# Minibinder design review: Melioribacter Archease domain-containing protein

The target is the Archease domain-containing protein from Melioribacter.

Target sequence: MPFKFIEHTADVAAEITGKSITEIFLAAFEAWKETVIEKEENPAGGKKEIDIAAQSYEALLVEFLSELNYLLFTKKWLCRNIPILDIIAEDDGLKLIASLEGGTIDPSSIKIEIKAVTFHNLKIEKDGDFYKTVIVFDI

Starting binder: QLSFLSSGRVESKAEAEAVLAFMKQQPDLGIAGVSIATIRSSDGDVRYSALVVVAESDVTEEEFRAHSKRVRRIMREAAERIAAEANQ

Backbone model:
Amino acid sequence: MPFKFIEHTADVAAEITGKSITEIFLAAFEAWKETVIEKEENPAGGKKEIDIAAQSYEALLVEFLSELNYLLFTKKWLCRNIPILDIIAEDDGLKLIASLEGGTIDPSSIKIEIKAVTFHNLKIEKDGDFYKTVIVFDI
Amino acid sequence: QLSFLSSGRVESKAEAEAVLAFMKQQPDLGIAGVSIATIRSSDGDVRYSALVVVAESDVTEEEFRAHSKRVRRIMREAAERIAAEANQ
């Protein structure tokens, strides 16, 4: 072959801070939504419930955003708001319970398709009175 | 440096375990941890995802991002193959 395609590493990164782990997750949701969607004025009319079990906060965050991304790009359903998000520590891991509000979406509202939710250098750390993390989306 | 990589959803825990087993057999990926997540939705679907943590030191951020994308591609292809075999 006289040529070779080279993978580029241009990604979207967001620095997230919050006073609680729950605030980190909600801010990450907003960063995800801002990345993938142009602003739209559709009212929220549909509801979904999800429950995720994982072994760390970082794993929960990856799978949480992966679920939102799946709903959007596979089921064409945009989560616009998360009225309830609880994270519960259990003896053998962590559980995330969320109520999602949203609805179907016109594909023309999609700004960028995220092929996979991957968190480069993901670590949720406490820095004084705040938690912080950096999220990098593969596009 | 650490990256968290998900296989995407598979239909059974056995499929997620098979993905992790395959990934552990691959040399030089820098796998520092593995786990399985369970996802339940209100429509009653239960699905699983294999998670891999990749760690490397003494590389640039750009080199690590490229490596992480390669590991993710390997894992996604394995998940697709394993899911296809399970549905035969």

All structures and binding changes described here are computed predictions, not laboratory measurements.

## The binder's strands and their partners

Candidate 1 makes the replacement S35P in the starting binder, the initial parent. S35, in the second strand, only grazes target Q55. Predicted affinity falls sharply. Proline grazes the same residue, while binder L2 and R40 each lose some contact. Proline lacks a backbone NH and probably disturbs the strand.

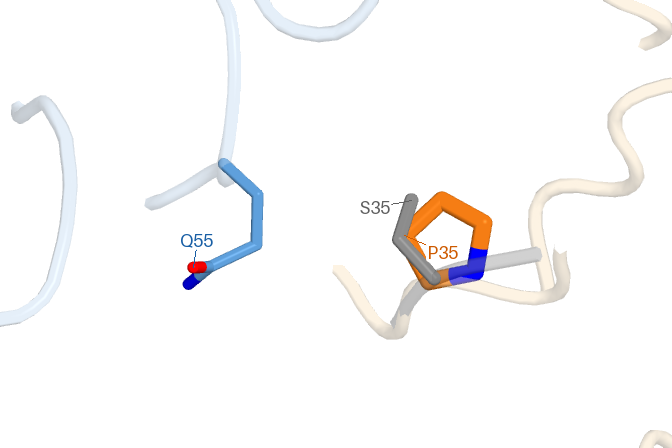
S35P beside target Q55, with the old side chain gray, the new one orange and the target blue. Throughout, dashed lines are the polar contacts of just the one model drawn; the discussion ignores those that don't recur across predictions.

Candidate 2 is A37Q+I39L+S42L+R73L. In the parent, A37 touches target E63, I39 lies against target I52 and E67, S42 hydrogen-bonds to target E49, and R73 forms a salt bridge with target E7. It comes out far behind in the prediction. The binder cannot be placed reliably, so contacts offer no explanation.

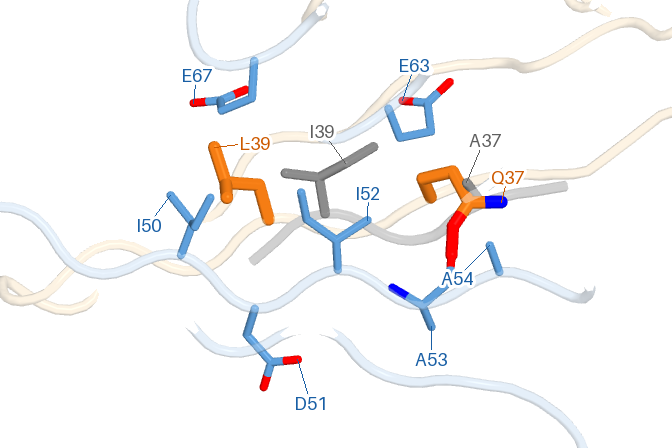
I39L and A37Q with target I52, A54, E63 and E67.

Candidate 3, L2N+I39Y+S42Y+R72Y, changes I39 and S42 again, plus L2, whose backbone pairs with target N121, and R72, which touches target A116 and bridges to D138. Predicted binding is greatly reduced, and no dependable complex emerges. Three bulky tyrosines may be hard to accommodate.

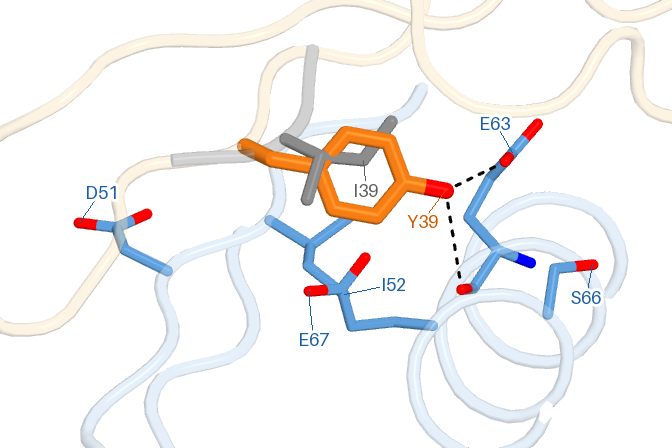
I39Y with target I52, E63, S66 and E67.

Candidate 4 is F4P+T38L+R47Q+F64V. The backbones of F4 and T38 pair with target F119 and A53, R47 grazes target Y70, and F64 rests against target H120. It is predicted to bind much worse. Its placement is uncertain, though proline in a paired strand is a plausible cause.

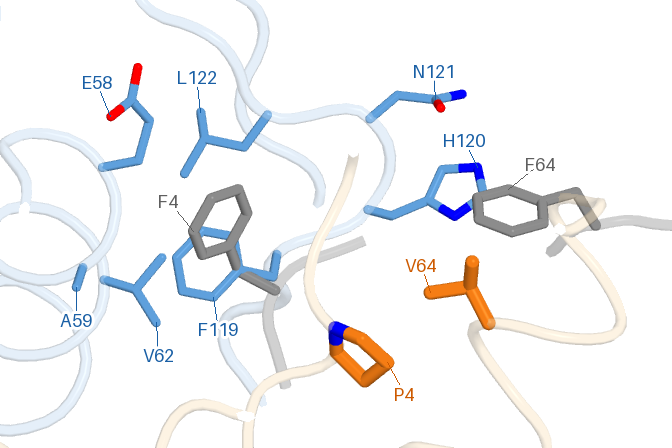
F4P and F64V with target E58, F119, H120 and L122.

## The acidic patches around target E63 and D11

Candidate 5, L51F, enlarges a third-strand residue lying against target E63. Predicted affinity falls. The ring keeps that contact and reaches target A59 and V62, so broader contact alone does not help. A large nonpolar ring may suit the neighboring carboxylate poorly.

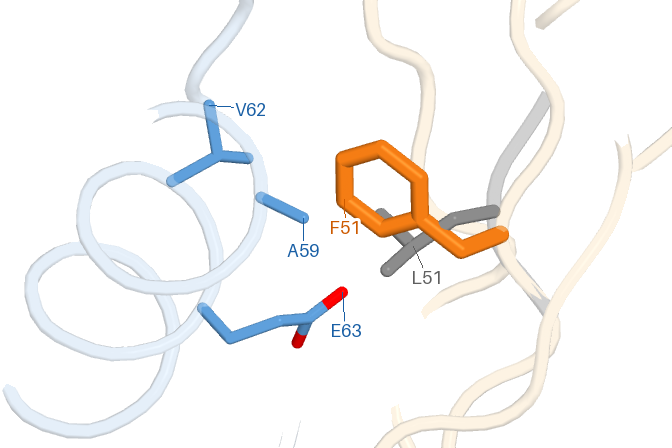
L51F with target A59, V62 and E63.

Candidate 6 is S6P+V10A+R65E+K69R. S6 hydrogen-bonds to target E63, V10 has no lasting contact, and R65 and K69, in the second helix, both bridge to target D11. The combination is predicted to diminish binding. P6 and R69 disengage, and E65 puts negative charge beside target D11. Repulsion and lost polar bonds probably both contribute.

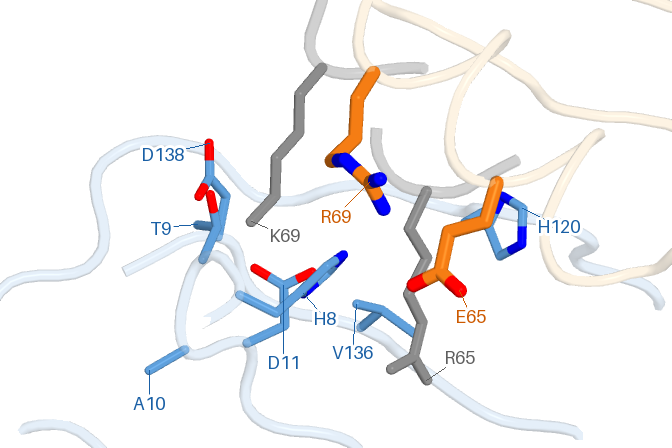
R65E and K69R with target D11, H120 and D138.

Candidate 7 is S3V+L5I+R9E+L51M. S3 skims target residues 119–121, L5 has no stable partner, R9 bridges to target E67, and L51 touches target E63. It comes out behind in the prediction. V3 and M51 add packing, but binder E9, now touching target Y70, sits near the like charge of E67. That repulsion may outweigh the gains.

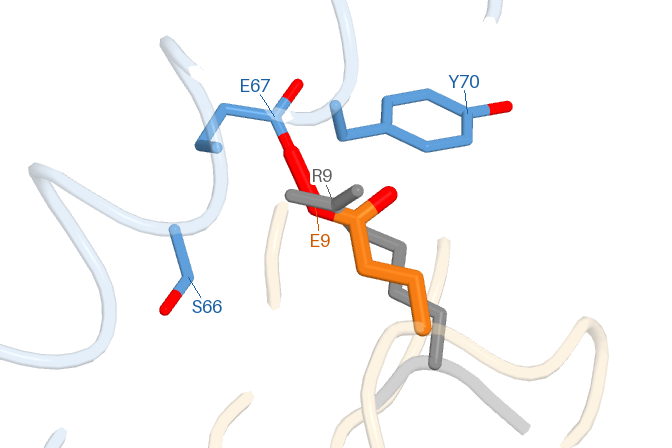
R9E with target S66, E67 and Y70.

Candidate 8, R65Y, replaces the helix arginine that bridges to target D11 and leans on H120. Predicted affinity rises, and this becomes the parent. Tyrosine hydrogen-bonds to target D11 and lies against H8, D11 and H120. Its ring probably fits well between the histidines while its hydroxyl still offers a polar partner.

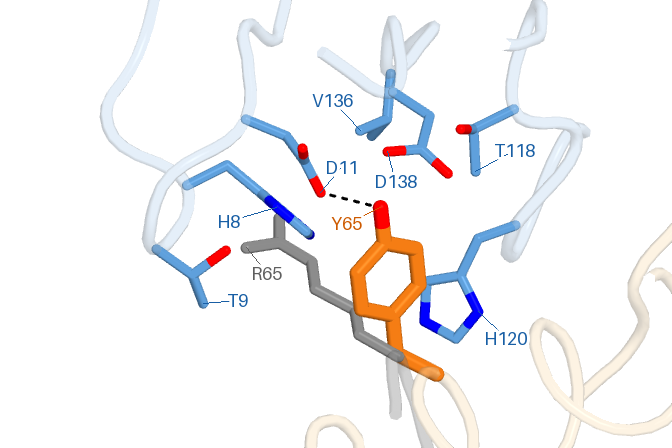
R65Y with target H8, D11 and H120.

## The binder's sheet and second helix

Candidate 9 adds V34F to the Y65 parent, at a second-strand position without sustained target contact. Predicted binding is essentially unchanged, and the replacement is not kept. Phenylalanine does not engage the target either, which likely explains the result despite added contacts elsewhere.

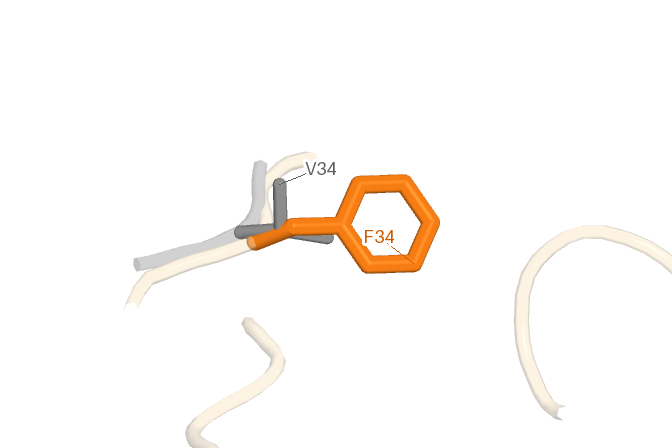
V34F, with no target residue near enough to draw.

Candidate 10 is A37G+I39L+Y65H+R72K. A37 and I39 meet the target helix at E63 and E67, Y65 bonds to target D11, and R72 bridges to target D138. Predicted affinity drops steeply. G37 loses target E63, H65 bonds to target T9 and leaves H120, L39 keeps its partners, and K72 keeps the bridge. A more flexible strand and the smaller ring could both be costly.

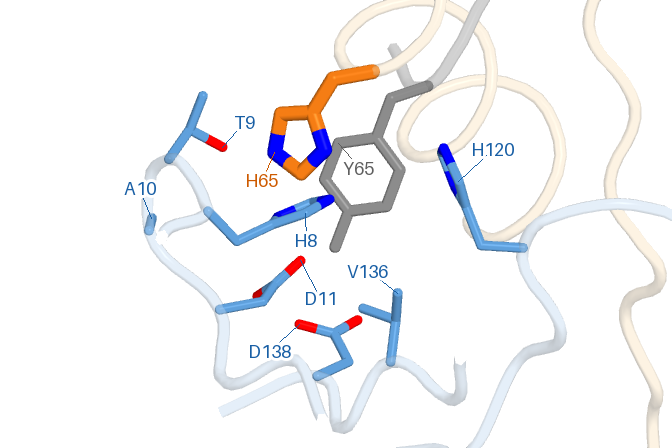
Y65H with target H8, T9, D11 and H120.

Candidate 11 is R9K+S49Y+S68F+R72N. In this parent, R9 bridges to target E63 and E67, S49 hydrogen-bonds to target E63, S68 has no regular partner, and R72 pairs with target D138. It is predicted to bind far worse. Without a trustworthy bound structure, crowding by the rings and loss of charge remain guesses.

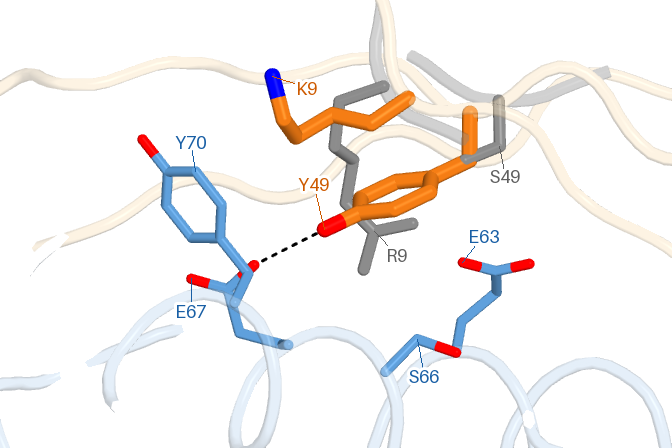
R9K and S49Y with target E63, E67 and Y70.

Candidate 12 is Q1N+R47V+S49E+Y65I. Q1 brushes target H120 and N121, R47 bridges to target E67, S49 bonds to target E63, and Y65 spans target H8, D11 and H120. Predicted binding is reduced. N1 settles against target N121, but V47 loses contact, I65 retains only target H120, and binder E49 presses against target E63. Poorer charge matching is a likely contributor.

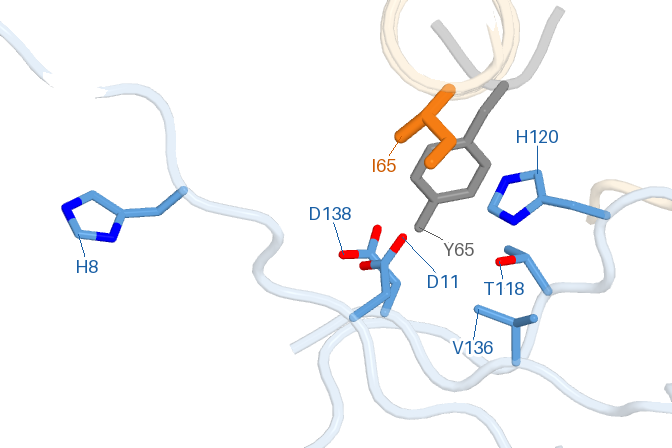
Y65I with target H8, D11 and H120.

## The first and third binder strands

Candidate 13 is F4Y+S41T+L51Q+Y65A. F4 touches target E58 and F119, S41 skims target E49 and I50, L51 meets target A59 and E63, and Y65 lies by target H8, D11 and H120. The prediction puts it far behind the parent. Q51 gains hydrogen bonds to target A59 and E63, Y4 trades target F119 for L122, and A65 keeps only target H120. Losing the Y65 ring, along with salt bridges from binder R9 and R47, may dominate.

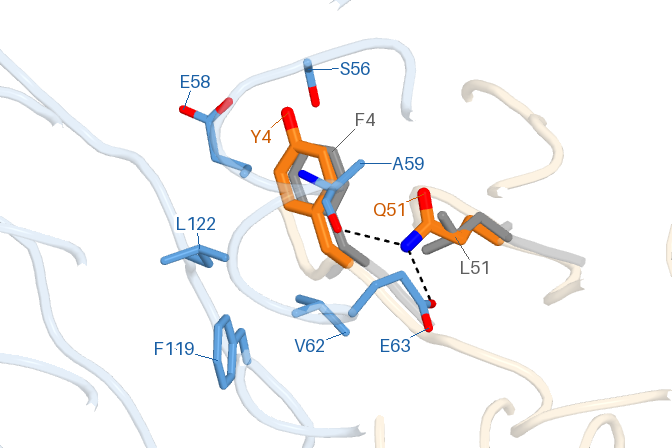
F4Y and L51Q with target E58, A59, E63 and L122.

Candidate 14 is L2N+S3Y+R47D+F64S. L2 pairs with target N121, S3 lightly touches the same stretch, R47 engages target E67 and Y70, and F64 rests on target H120. Predicted affinity falls. N2 preserves the backbone bond and Y3 reaches target H120, but S64 nearly loses that histidine and D47 disengages. The lost salt bridge and helix packing probably matter.

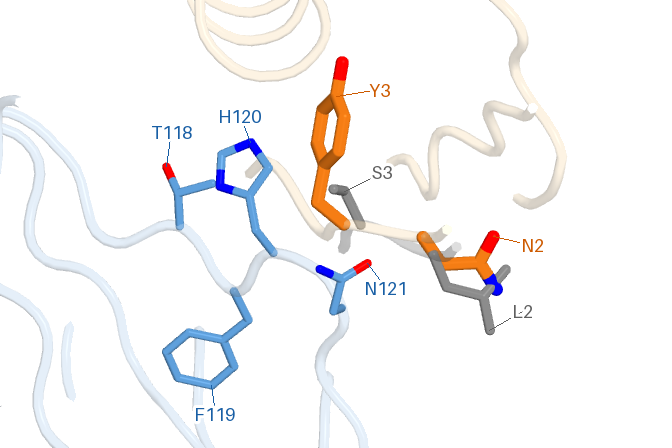
S3Y and L2N with target F119, H120 and N121.

Candidate 15 is L5F+I39L+R47H+L51T. L5 grazes target F119, I39 and R47 both meet target E67, and L51 lies against target A59 and E63. The set is predicted to diminish binding greatly. F5 gains contact with target E58, V62 and L122, and L39 keeps its partners, but H47 and T51 scarcely reach the target helix. A looser hold there may explain the decline.

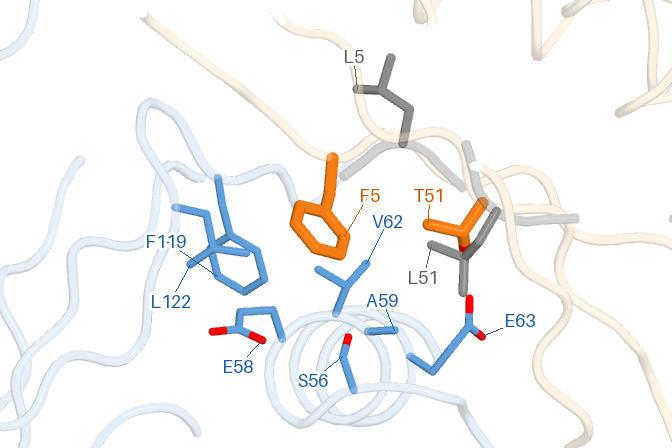
L5F and L51T with target E58, V62, E63 and L122.

Candidate 16 is L2R+S41T+L51Q+E56L. L2 pairs with target N121, S41 skims target E49 and I50, L51 touches target A59 and E63, and E56 has no lasting contact. Predicted binding is improved, and all four replacements are kept. R2 hydrogen-bonds to target H120 and Q51 to target E63, while T41 stays marginal and L56 unengaged. Binder Y65 moves its hydrogen bond from target D11 to H120. The new polar bonds plausibly help, but no replacement is isolated, and S41T+L51Q also appears in candidate 13.

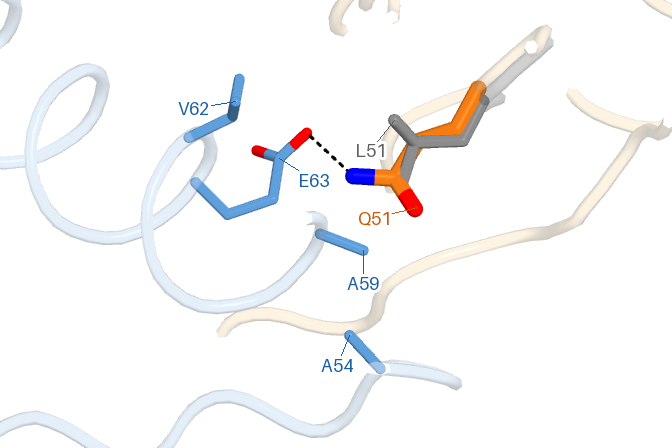
L51Q with target A54, A59, V62 and E63.

## The whole interface

Candidate 16 is the best design overall. It carries L2R+S41T+L51Q+E56L+R65Y and is predicted to bind far better than the starting binder.

Final binder: QRSFLSSGRVESKAEAEAVLAFMKQQPDLGIAGVSIATIRTSDGDVRYSAQVVVALSDVTEEEFYAHSKRVRRIMREAAERIAAEANQ

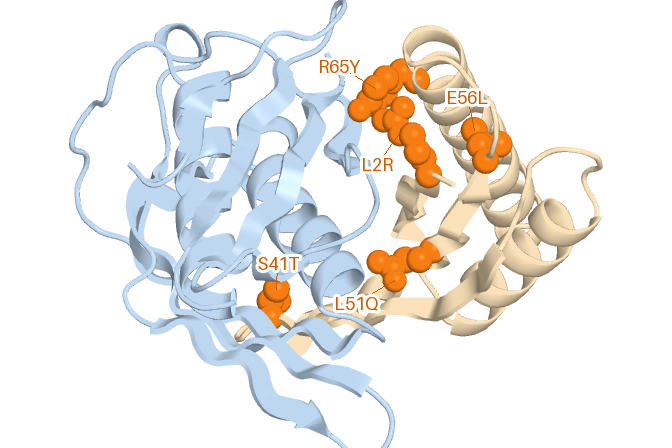
The final complex, with the target pale blue, the binder pale orange and side chains that differ from the start as orange spheres.

The predictions favor backbone pairing at two sites. Binder T38, R40 and S42 pair with target A53, D51 and E49, with I39 against target I52. Binder S3 bonds to target N121 and L122, while hydrophobic L5 covers target A59, V62 and L122.

Facing target E63 and E67, they favor positive charges and hydrogen-bond donors: arginine at binder positions 9 and 47, serine at 7 and 49, and, in this combination, glutamine at 51.

On the binder's second helix, the clearest preference is tyrosine at 65, against target H8, H120 and V136. It is the only replacement predicted to boost binding when tried alone. Binder F64 and R2 also engage target H120, and basic K69 and R72 pair with target D11 and D138.

The predictions disfavor proline in the binder's strands, phenylalanine at 51, acidic residues facing the acidic patches, and smaller side chains at 47, 64 or 65. Apart from S35P and L51F, these cautions rest on combined replacements, so each is an inference.